# Recognition of a DUF1573 domain-containing protein by a minibinder

The starting design was a 94-residue minibinder that laid its β-strands and adjoining loops against a helical surface and a neighboring loop of its target, a DUF1573 domain-containing protein from Bacillota.

Target sequence: MKDLLVDEFQHAVADCLIRHRSVLDVLSKFQEANARVHRAVAKAVTSCGCIRIHAQRPQIPAHSTLRDLKALMDDHIEGELCESCREVLEEELGTQLFYLVALCNLFDINTFDLFIKENRKLSTLGMYHIS

Starting design: GVKNLYFEPTYLENVSTFLVQFTTEDGDDVTIIIFYFPEDKDENGEPVYYVFFKRVGPNAYEAALVELNAEQLKDFLKEEMGDDYSKVFDVVMQ

In silico complex, binder last:
């Protein structure tokens, strides 16, 4: 029986971060990971061309219900990530998640509890988080 | 020129970021974020900038996320900021 199922990632993270326990280092890496995600999306648009990003003012009919509004909302993406761009973006998002969890660990914030708390807000507040 | 210009450069180990926010004279709010990775070069060995752009207001509803070289970045900032472009561009090029 292995604690957390032989999480090679967890051990590699622990080894890498043992010497860099400063919150300032983790905050810097968290911000850098965010920049890498932006870069991955920009390359998918400009270098690869598998997607396009456009903005479009929503057309909201009078008497729209909340269900109607959800159906009208636009994610501003045309096309789909190709396999290569998808793999890059997934890798960068994974790194972002890693440093988010590292930051949680430094402040003794339980990551699972954080997900539960946020999910409860969504269930209670509903459409308050829209726009 | 632009109104209420806010400009915040941040220099990290592997990336520099430049947050630019302002209001146009005709009332649109603009956000520009420029990401510079020193290790990234184009085919000619020249610097590359990844630029997030959003302009929203009574006259515009635009967004983009693109890769630009230095000349394209300069032209982009001139188009969006007019004569105030150098307040940002000159710092980015430092």
């Amino acid at each position: 029986m292995k604690d957390l199922l032989v999480d090679e990632f967890q051990h590699a993270v622990a080894d890498c971060l043992i010497r860099h326990r400063s919150v300032l280092d983790v905050l810097s890496k968290f911000q850098e990971a965010n920049a890498r995600v932006h870069r991955a999306v920009a390359k998918a648009v400009t270098s690869c061309g598998c997607i396009r990003i456009h903005a479009q003012r929503p057309q909201i009919p009078a008497h729209s219900t909340l269900r109607d509004l959800k159906a009208l909302m636009d994610d501003h993406i045309e096309g789909e990530l190709c396999e290569s761009c998808r793999e890059v973006l997934e890798e960068e998002l994974g790194t972002q998640l890693f440093y988010l969890v590292a930051l949680c660990n430094l402040f003794d914030i339980n990551t699972f509890d954080l997900f539960i708390k946020e999910n409860r807000k969504l269930s209670t507040l509903g459409m308050y988080h829209i726009s | 020129g632009v109104k209420n210009l806010y400009f915040e450069p941040t220099y990290l180990e592997n990336v520099s970021t430049f947050l630019v926010q302002f209001t146009t004279e005709d009332g649109d709010d603009v956000t520009i974020i420029i990401f510079y990775f020193p290790e990234d070069k184009d085919e000619n060995g020249e610097p590359v900038y990844y630029v997030f752009f959003k302009r929203v207001g009574p006259n515009a509803y635009e967004a983009a996320l693109v890769e630009l070289n230095a000349e394209q970045l300069k032209d982009f900032l001139k188009e969006e900021m007019g004569d105030d472009y150098s307040k940002v561009f000159d710092v980015v090029m430092q």

Binder residues L12 to V15 met the target between S28 and A35. Farther along, the binder's F35, F37, D40 and Y50 covered the stretch from A35 to K43, and its L65 and E67 continued the interface to S47. Binder G57, A60 and Y61 lay against the target loop around R57.

All structures were modeled, and the effects on binding are estimates that have not been tested in the laboratory. Each design was compared with the reference, the best design up to that point, beginning with the starting sequence.

## 1. E13M

With the E13M substitution, the binder was predicted to bind more weakly. The loop glutamate had formed a salt bridge with target K29, which neutral methionine cannot make. Loss of that charge pair is a plausible cause, although the new design could not be placed reliably on the target.

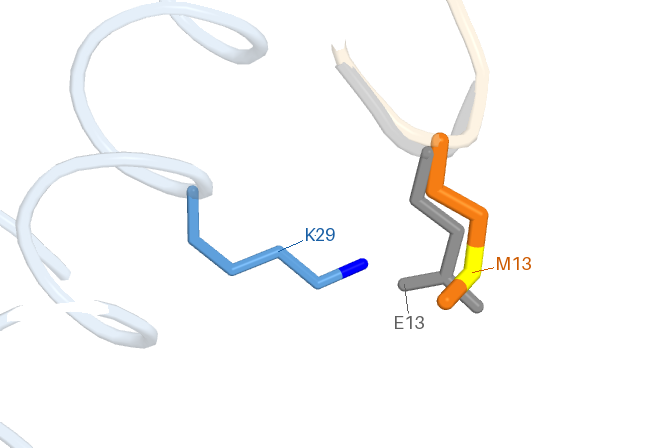
E13M beside target K29, with the old side chain in gray, the new one in orange and the target residue in blue. Throughout, dashed lines are the polar contacts of just the one model drawn; some don't hold up in repeat predictions, and the text doesn't count them.

## 2. F37M

F37M gave a design predicted to bind much more weakly. From a binder loop, F37 had rested against target A35, R36 and R39. No dependable pose emerged for methionine, but a flexible chain may be a poor substitute for a flat ring lying across an alanine and the long stems of arginines.

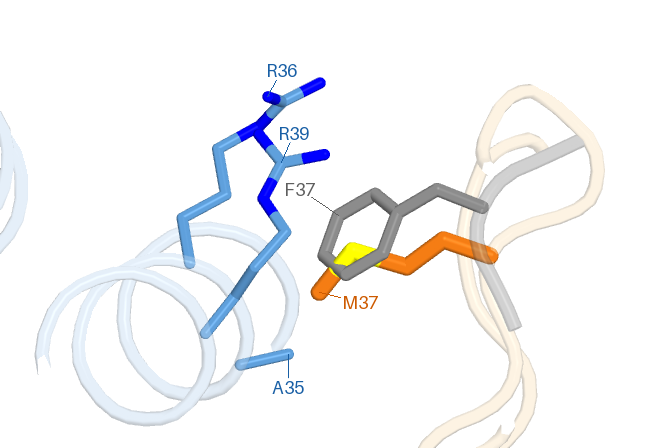
F37M with target A35, R36 and R39.

## 3. D40H

The D40H design was predicted to bind far more weakly. Binder D40, also in a loop, had lain against target R39 and formed a salt bridge with it. Histidine is bulkier and carries no negative charge, so it probably lost that attraction, though its own position was uncertain.

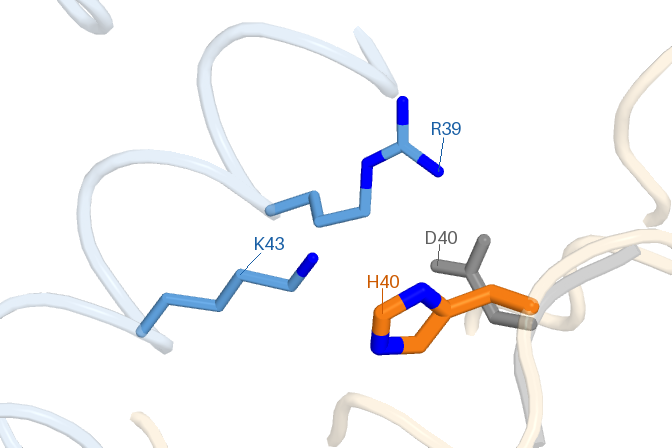
D40H, laid onto the reference pose, with target R39 and K43.

## 4. E67K

Weaker binding was predicted for E67K. On the binder's fifth strand, E67 had touched target T46, with a backbone hydrogen bond to that residue and a further hydrogen bond to S47. The model did not settle where lysine would sit, but its longer, positive side chain may suit these hydroxyl-bearing residues less well than a carboxylate.

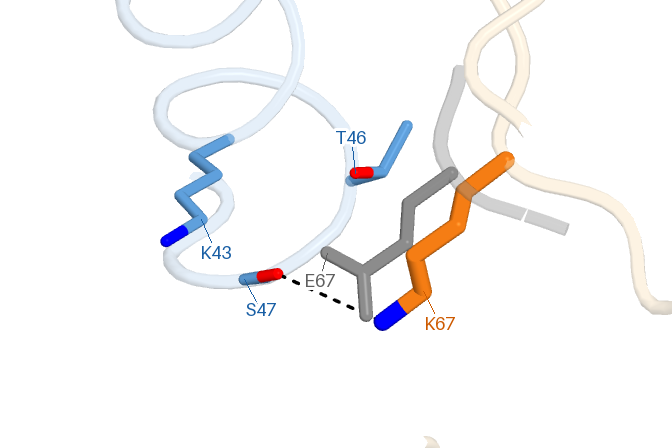
E67K with target K43, T46 and S47.

## 5. V15A

The binder carrying V15A was predicted to bind more weakly. V15, on the second strand, had fitted against target E32 and A35. Alanine offers less nonpolar surface and favors strands less than valine does. Either could have mattered, and the modeled complex was too uncertain to distinguish them.

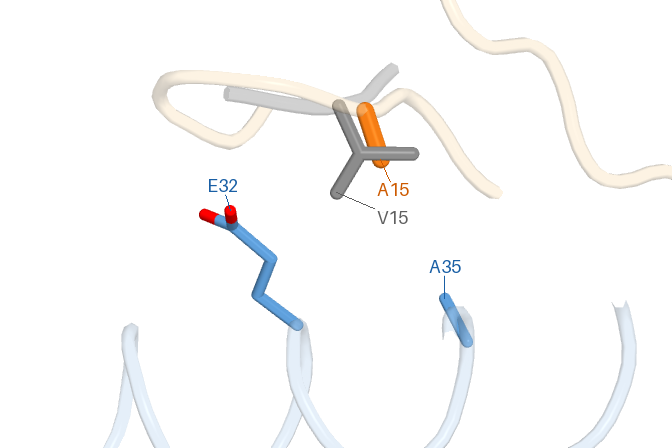
V15A with target E32 and A35.

## 6. V66Y

V66Y was predicted to make the binder bind more tightly, and this design became the reference. On the fifth strand, valine had only grazed target A42 and T46, and tyrosine merely brushed T46. Next door, binder E67 exchanged its backbone hydrogen bond to T46 for another hydrogen bond to the same residue. These small changes do not clearly explain the gain.

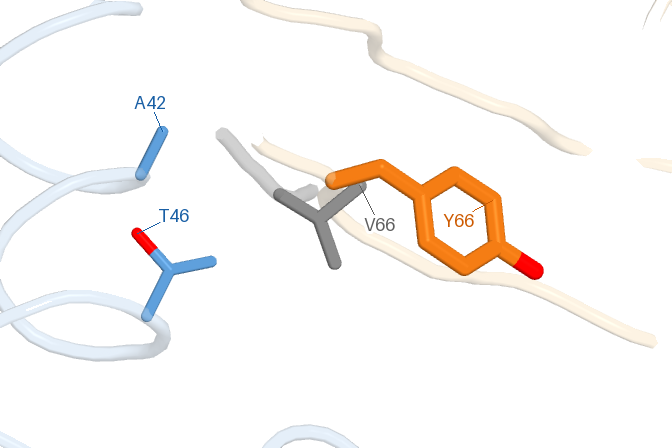
V66Y with target A42 and T46.

## 7. A60D

Adding A60D produced a design predicted to bind much more weakly. Binder A60, on the fifth strand, had made a backbone hydrogen bond to target R57. An aspartate near an arginine might look attractive, but no reliable bound arrangement was found. The larger, charged side chain may have disturbed the close approach that a backbone bond requires.

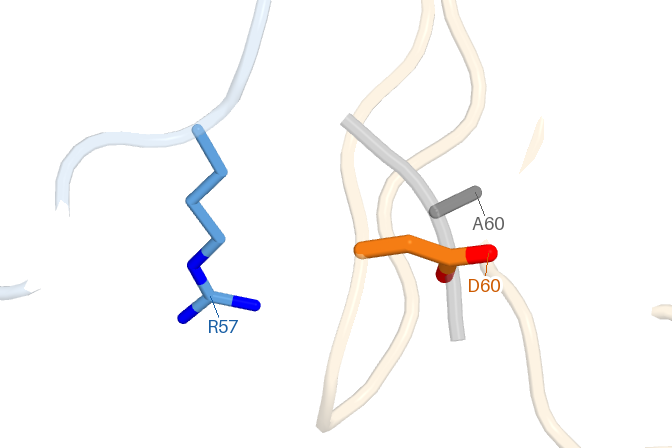
A60D with target R57.

## 8. A63I

The A63I design was predicted to bind more tightly and became the reference, with V66Y retained. Alanine on the fifth strand had scarcely reached target I53 and A55, whereas isoleucine nestled against both and against H76. The branched hydrocarbon probably filled an underused nonpolar space. Elsewhere, binder D40 packed more closely against target R39, and binder L65 traded contact with A42 for V45.

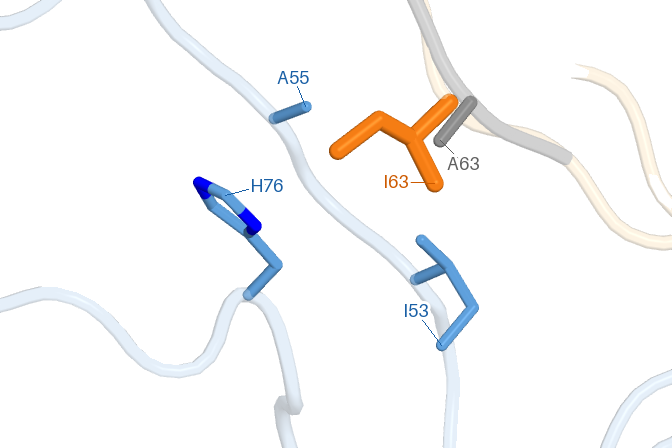
A63I with target I53, A55 and H76.

## 9. Y61Q

With Y61Q, the binder was predicted to bind far more weakly. In the reference, this fifth-strand tyrosine had spread across target A55, Q56, R57, P58 and H76, and had hydrogen-bonded to H76. Glutamine kept only the contact with A55.

Binder A60 also lost its backbone bond to target R57, and D40 its packing against R39. New contacts from binder I63 to target H54 and from L65 to A42 evidently did not compensate. The broad ring appeared both to cover the target loop and to steady its own neighbors.

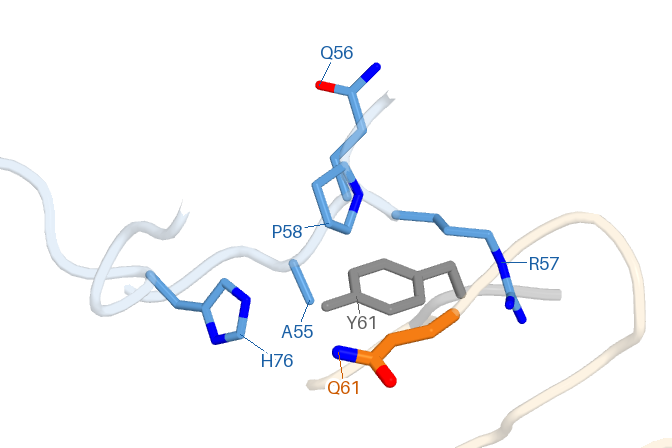
Y61Q with target A55, Q56, R57, P58 and H76.

## 10. D40Q

The prediction for D40Q was much weaker binding. Glutamine can hydrogen-bond, but it cannot reproduce the aspartate's salt bridge with target R39, and the design had no well-defined pose. Taken with D40H, this suggested that polarity alone was insufficient here.

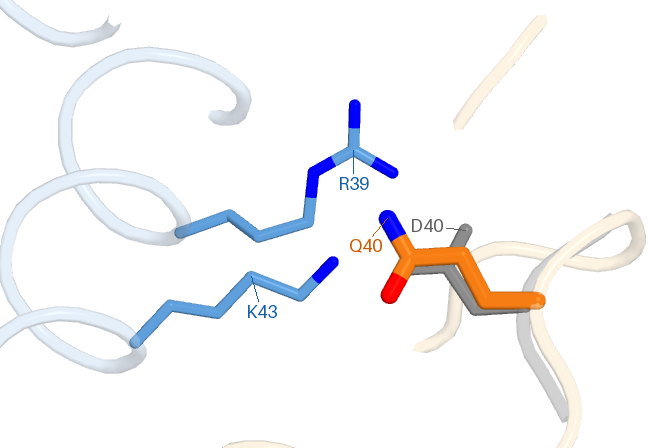
D40Q, superimposed on the reference pose, with target R39 and K43.

## 11. F35Y

The F35Y design was predicted to bind about as tightly as the reference, which was kept. On the binder's third strand, either ring lay against target A35 and H38, and tyrosine added a hydrogen bond to H38. That bond may only have repaid the cost of taking a hydroxyl group out of water.

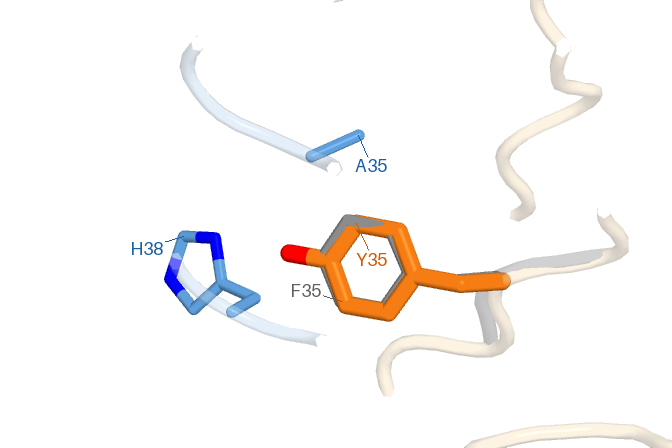
F35Y with target A35 and H38.

## 12. G57S

After the G57S substitution, the binder was predicted to bind much more weakly. The fourth-strand glycine had made a backbone hydrogen bond to target R57, while serine held no lasting contact. Binder N59 picked up a backbone bond to that arginine, but binder Y61 lost contact with it, and L65 parted from target V41. Glycine's small size or backbone freedom probably permitted a local fit that serine could not.

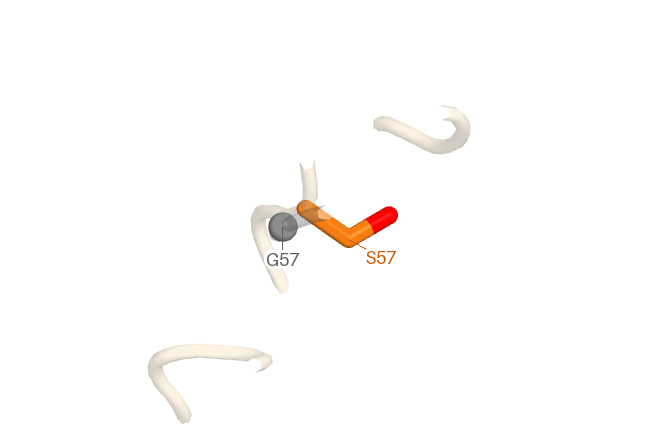
G57S, with no target residue close enough to be drawn.

## 13. F37Q

A binder with F37Q was predicted to bind far more weakly. A polar amide replaced the ring that had covered target A35, R36 and R39, and the complex could no longer be modeled with confidence. Since nonpolar methionine had also fared badly, the site seemed to need the shape of an aromatic ring as well as its hydrophobicity.

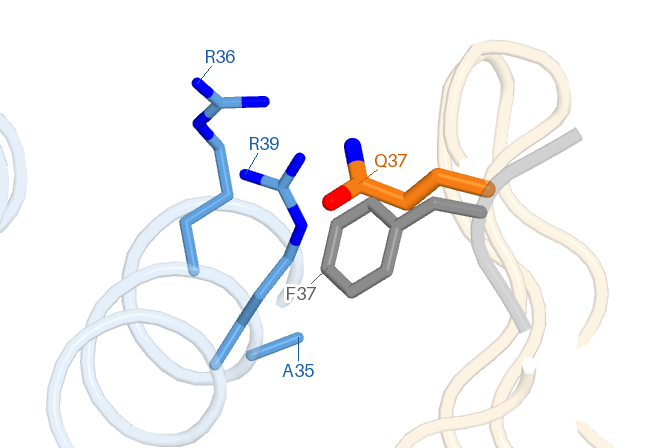
F37Q with target A35, R36 and R39.

## 14. L65I

L65I yielded a design predicted to bind more tightly, and it joined V66Y and A63I in the reference. Leucine had contacted target V41, V45 and I53. Isoleucine kept V45 and I53 but met A42 in place of V41, and binder Y50 also gained contact with A42. Branching nearer the backbone may have improved the fit to this nonpolar patch while favoring the fifth strand's extended shape.

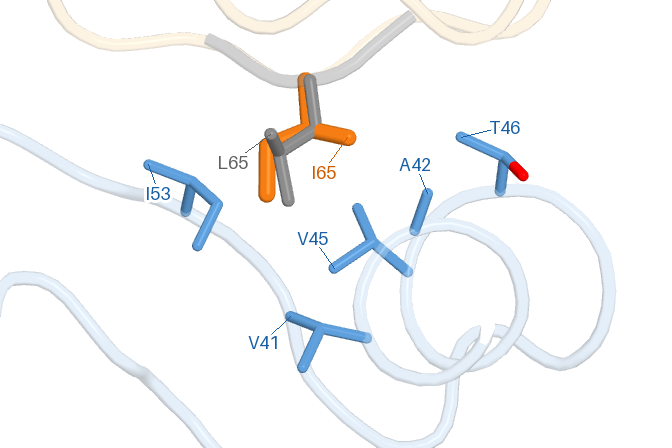
L65I with target V41, A42, V45, T46 and I53.

## 15. D40L

The D40L design was predicted to bind much more weakly. Leucine branches like aspartate but has no charge to pair with target R39, and its placement remained unresolved. Histidine, glutamine and leucine differ widely, so the missing carboxylate was the simplest explanation for their shared outcome.

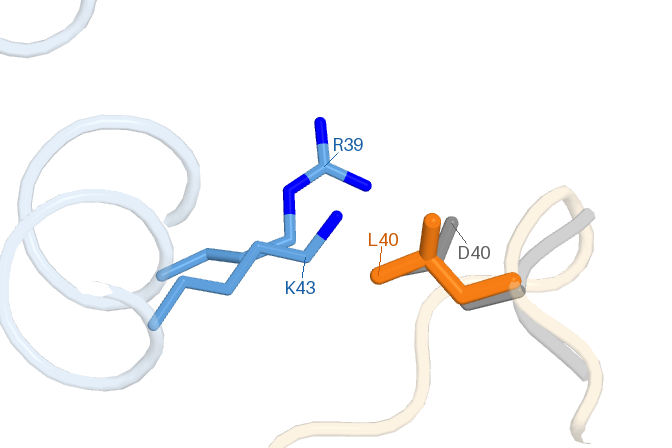
D40L, overlaid on the reference pose, with target R39 and K43.

## 16. E80Y

E80Y left predicted binding essentially unchanged and was not carried forward. At this position in the binder's first helix, neither glutamate nor tyrosine made a persistent contact with the target, which probably explains why so large a chemical change mattered so little.

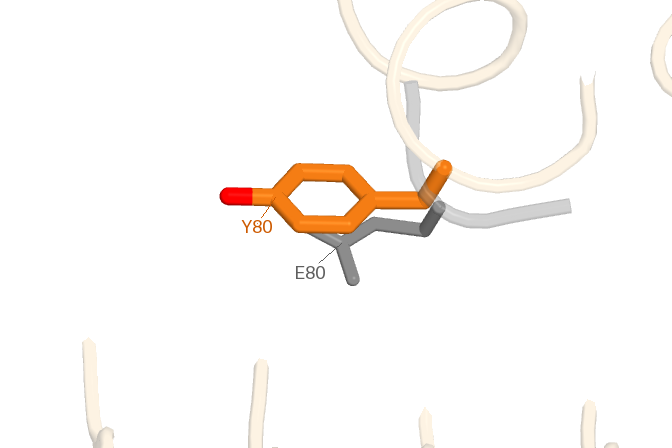
E80Y, with no target residue near enough to be shown.

## The final design and what the target favors

The best design in the series was design 14, which combined A63I, L65I and V66Y, all on the fifth strand. It was predicted to bind far more tightly than the starting design, and its interface was modeled with confidence.

Final design: GVKNLYFEPTYLENVSTFLVQFTTEDGDDVTIIIFYFPEDKDENGEPVYYVFFKRVGPNAYEIAIYELNAEQLKDFLKEEMGDDYSKVFDVVMQ

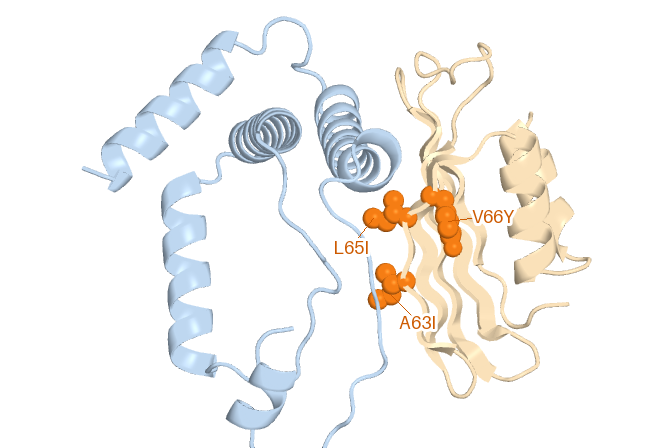
The whole final complex, with the target in pale blue, the binder in pale orange and the side chains that differ from the start as orange spheres.

Along the target's helical surface, the predictions favored phenylalanine at binder position 37 and aspartate at 40, both engaging target R39. Smaller preferences supported glutamate at 13 opposite K29, valine at 15 against E32 and A35, and glutamate at 67 beside T46 and S47. Either phenylalanine or tyrosine served at binder position 35.

Toward the target loop, they favored tyrosine at binder position 61, with glycine at 57 and alanine at 60, where the backbone bonded to target R57. Isoleucines at 63 and 65 suited the nonpolar surface formed by target A42, V45, I53 and A55. Tyrosine was preferred at binder position 66, for no clear structural reason.

The predictions weighed most heavily against removing the binder's rings at 37 or 61, neutralizing its charge at 40, or putting larger polar side chains at 57 or 60. They favored keeping those anchors and fitting branched nonpolar side chains into the surface between them.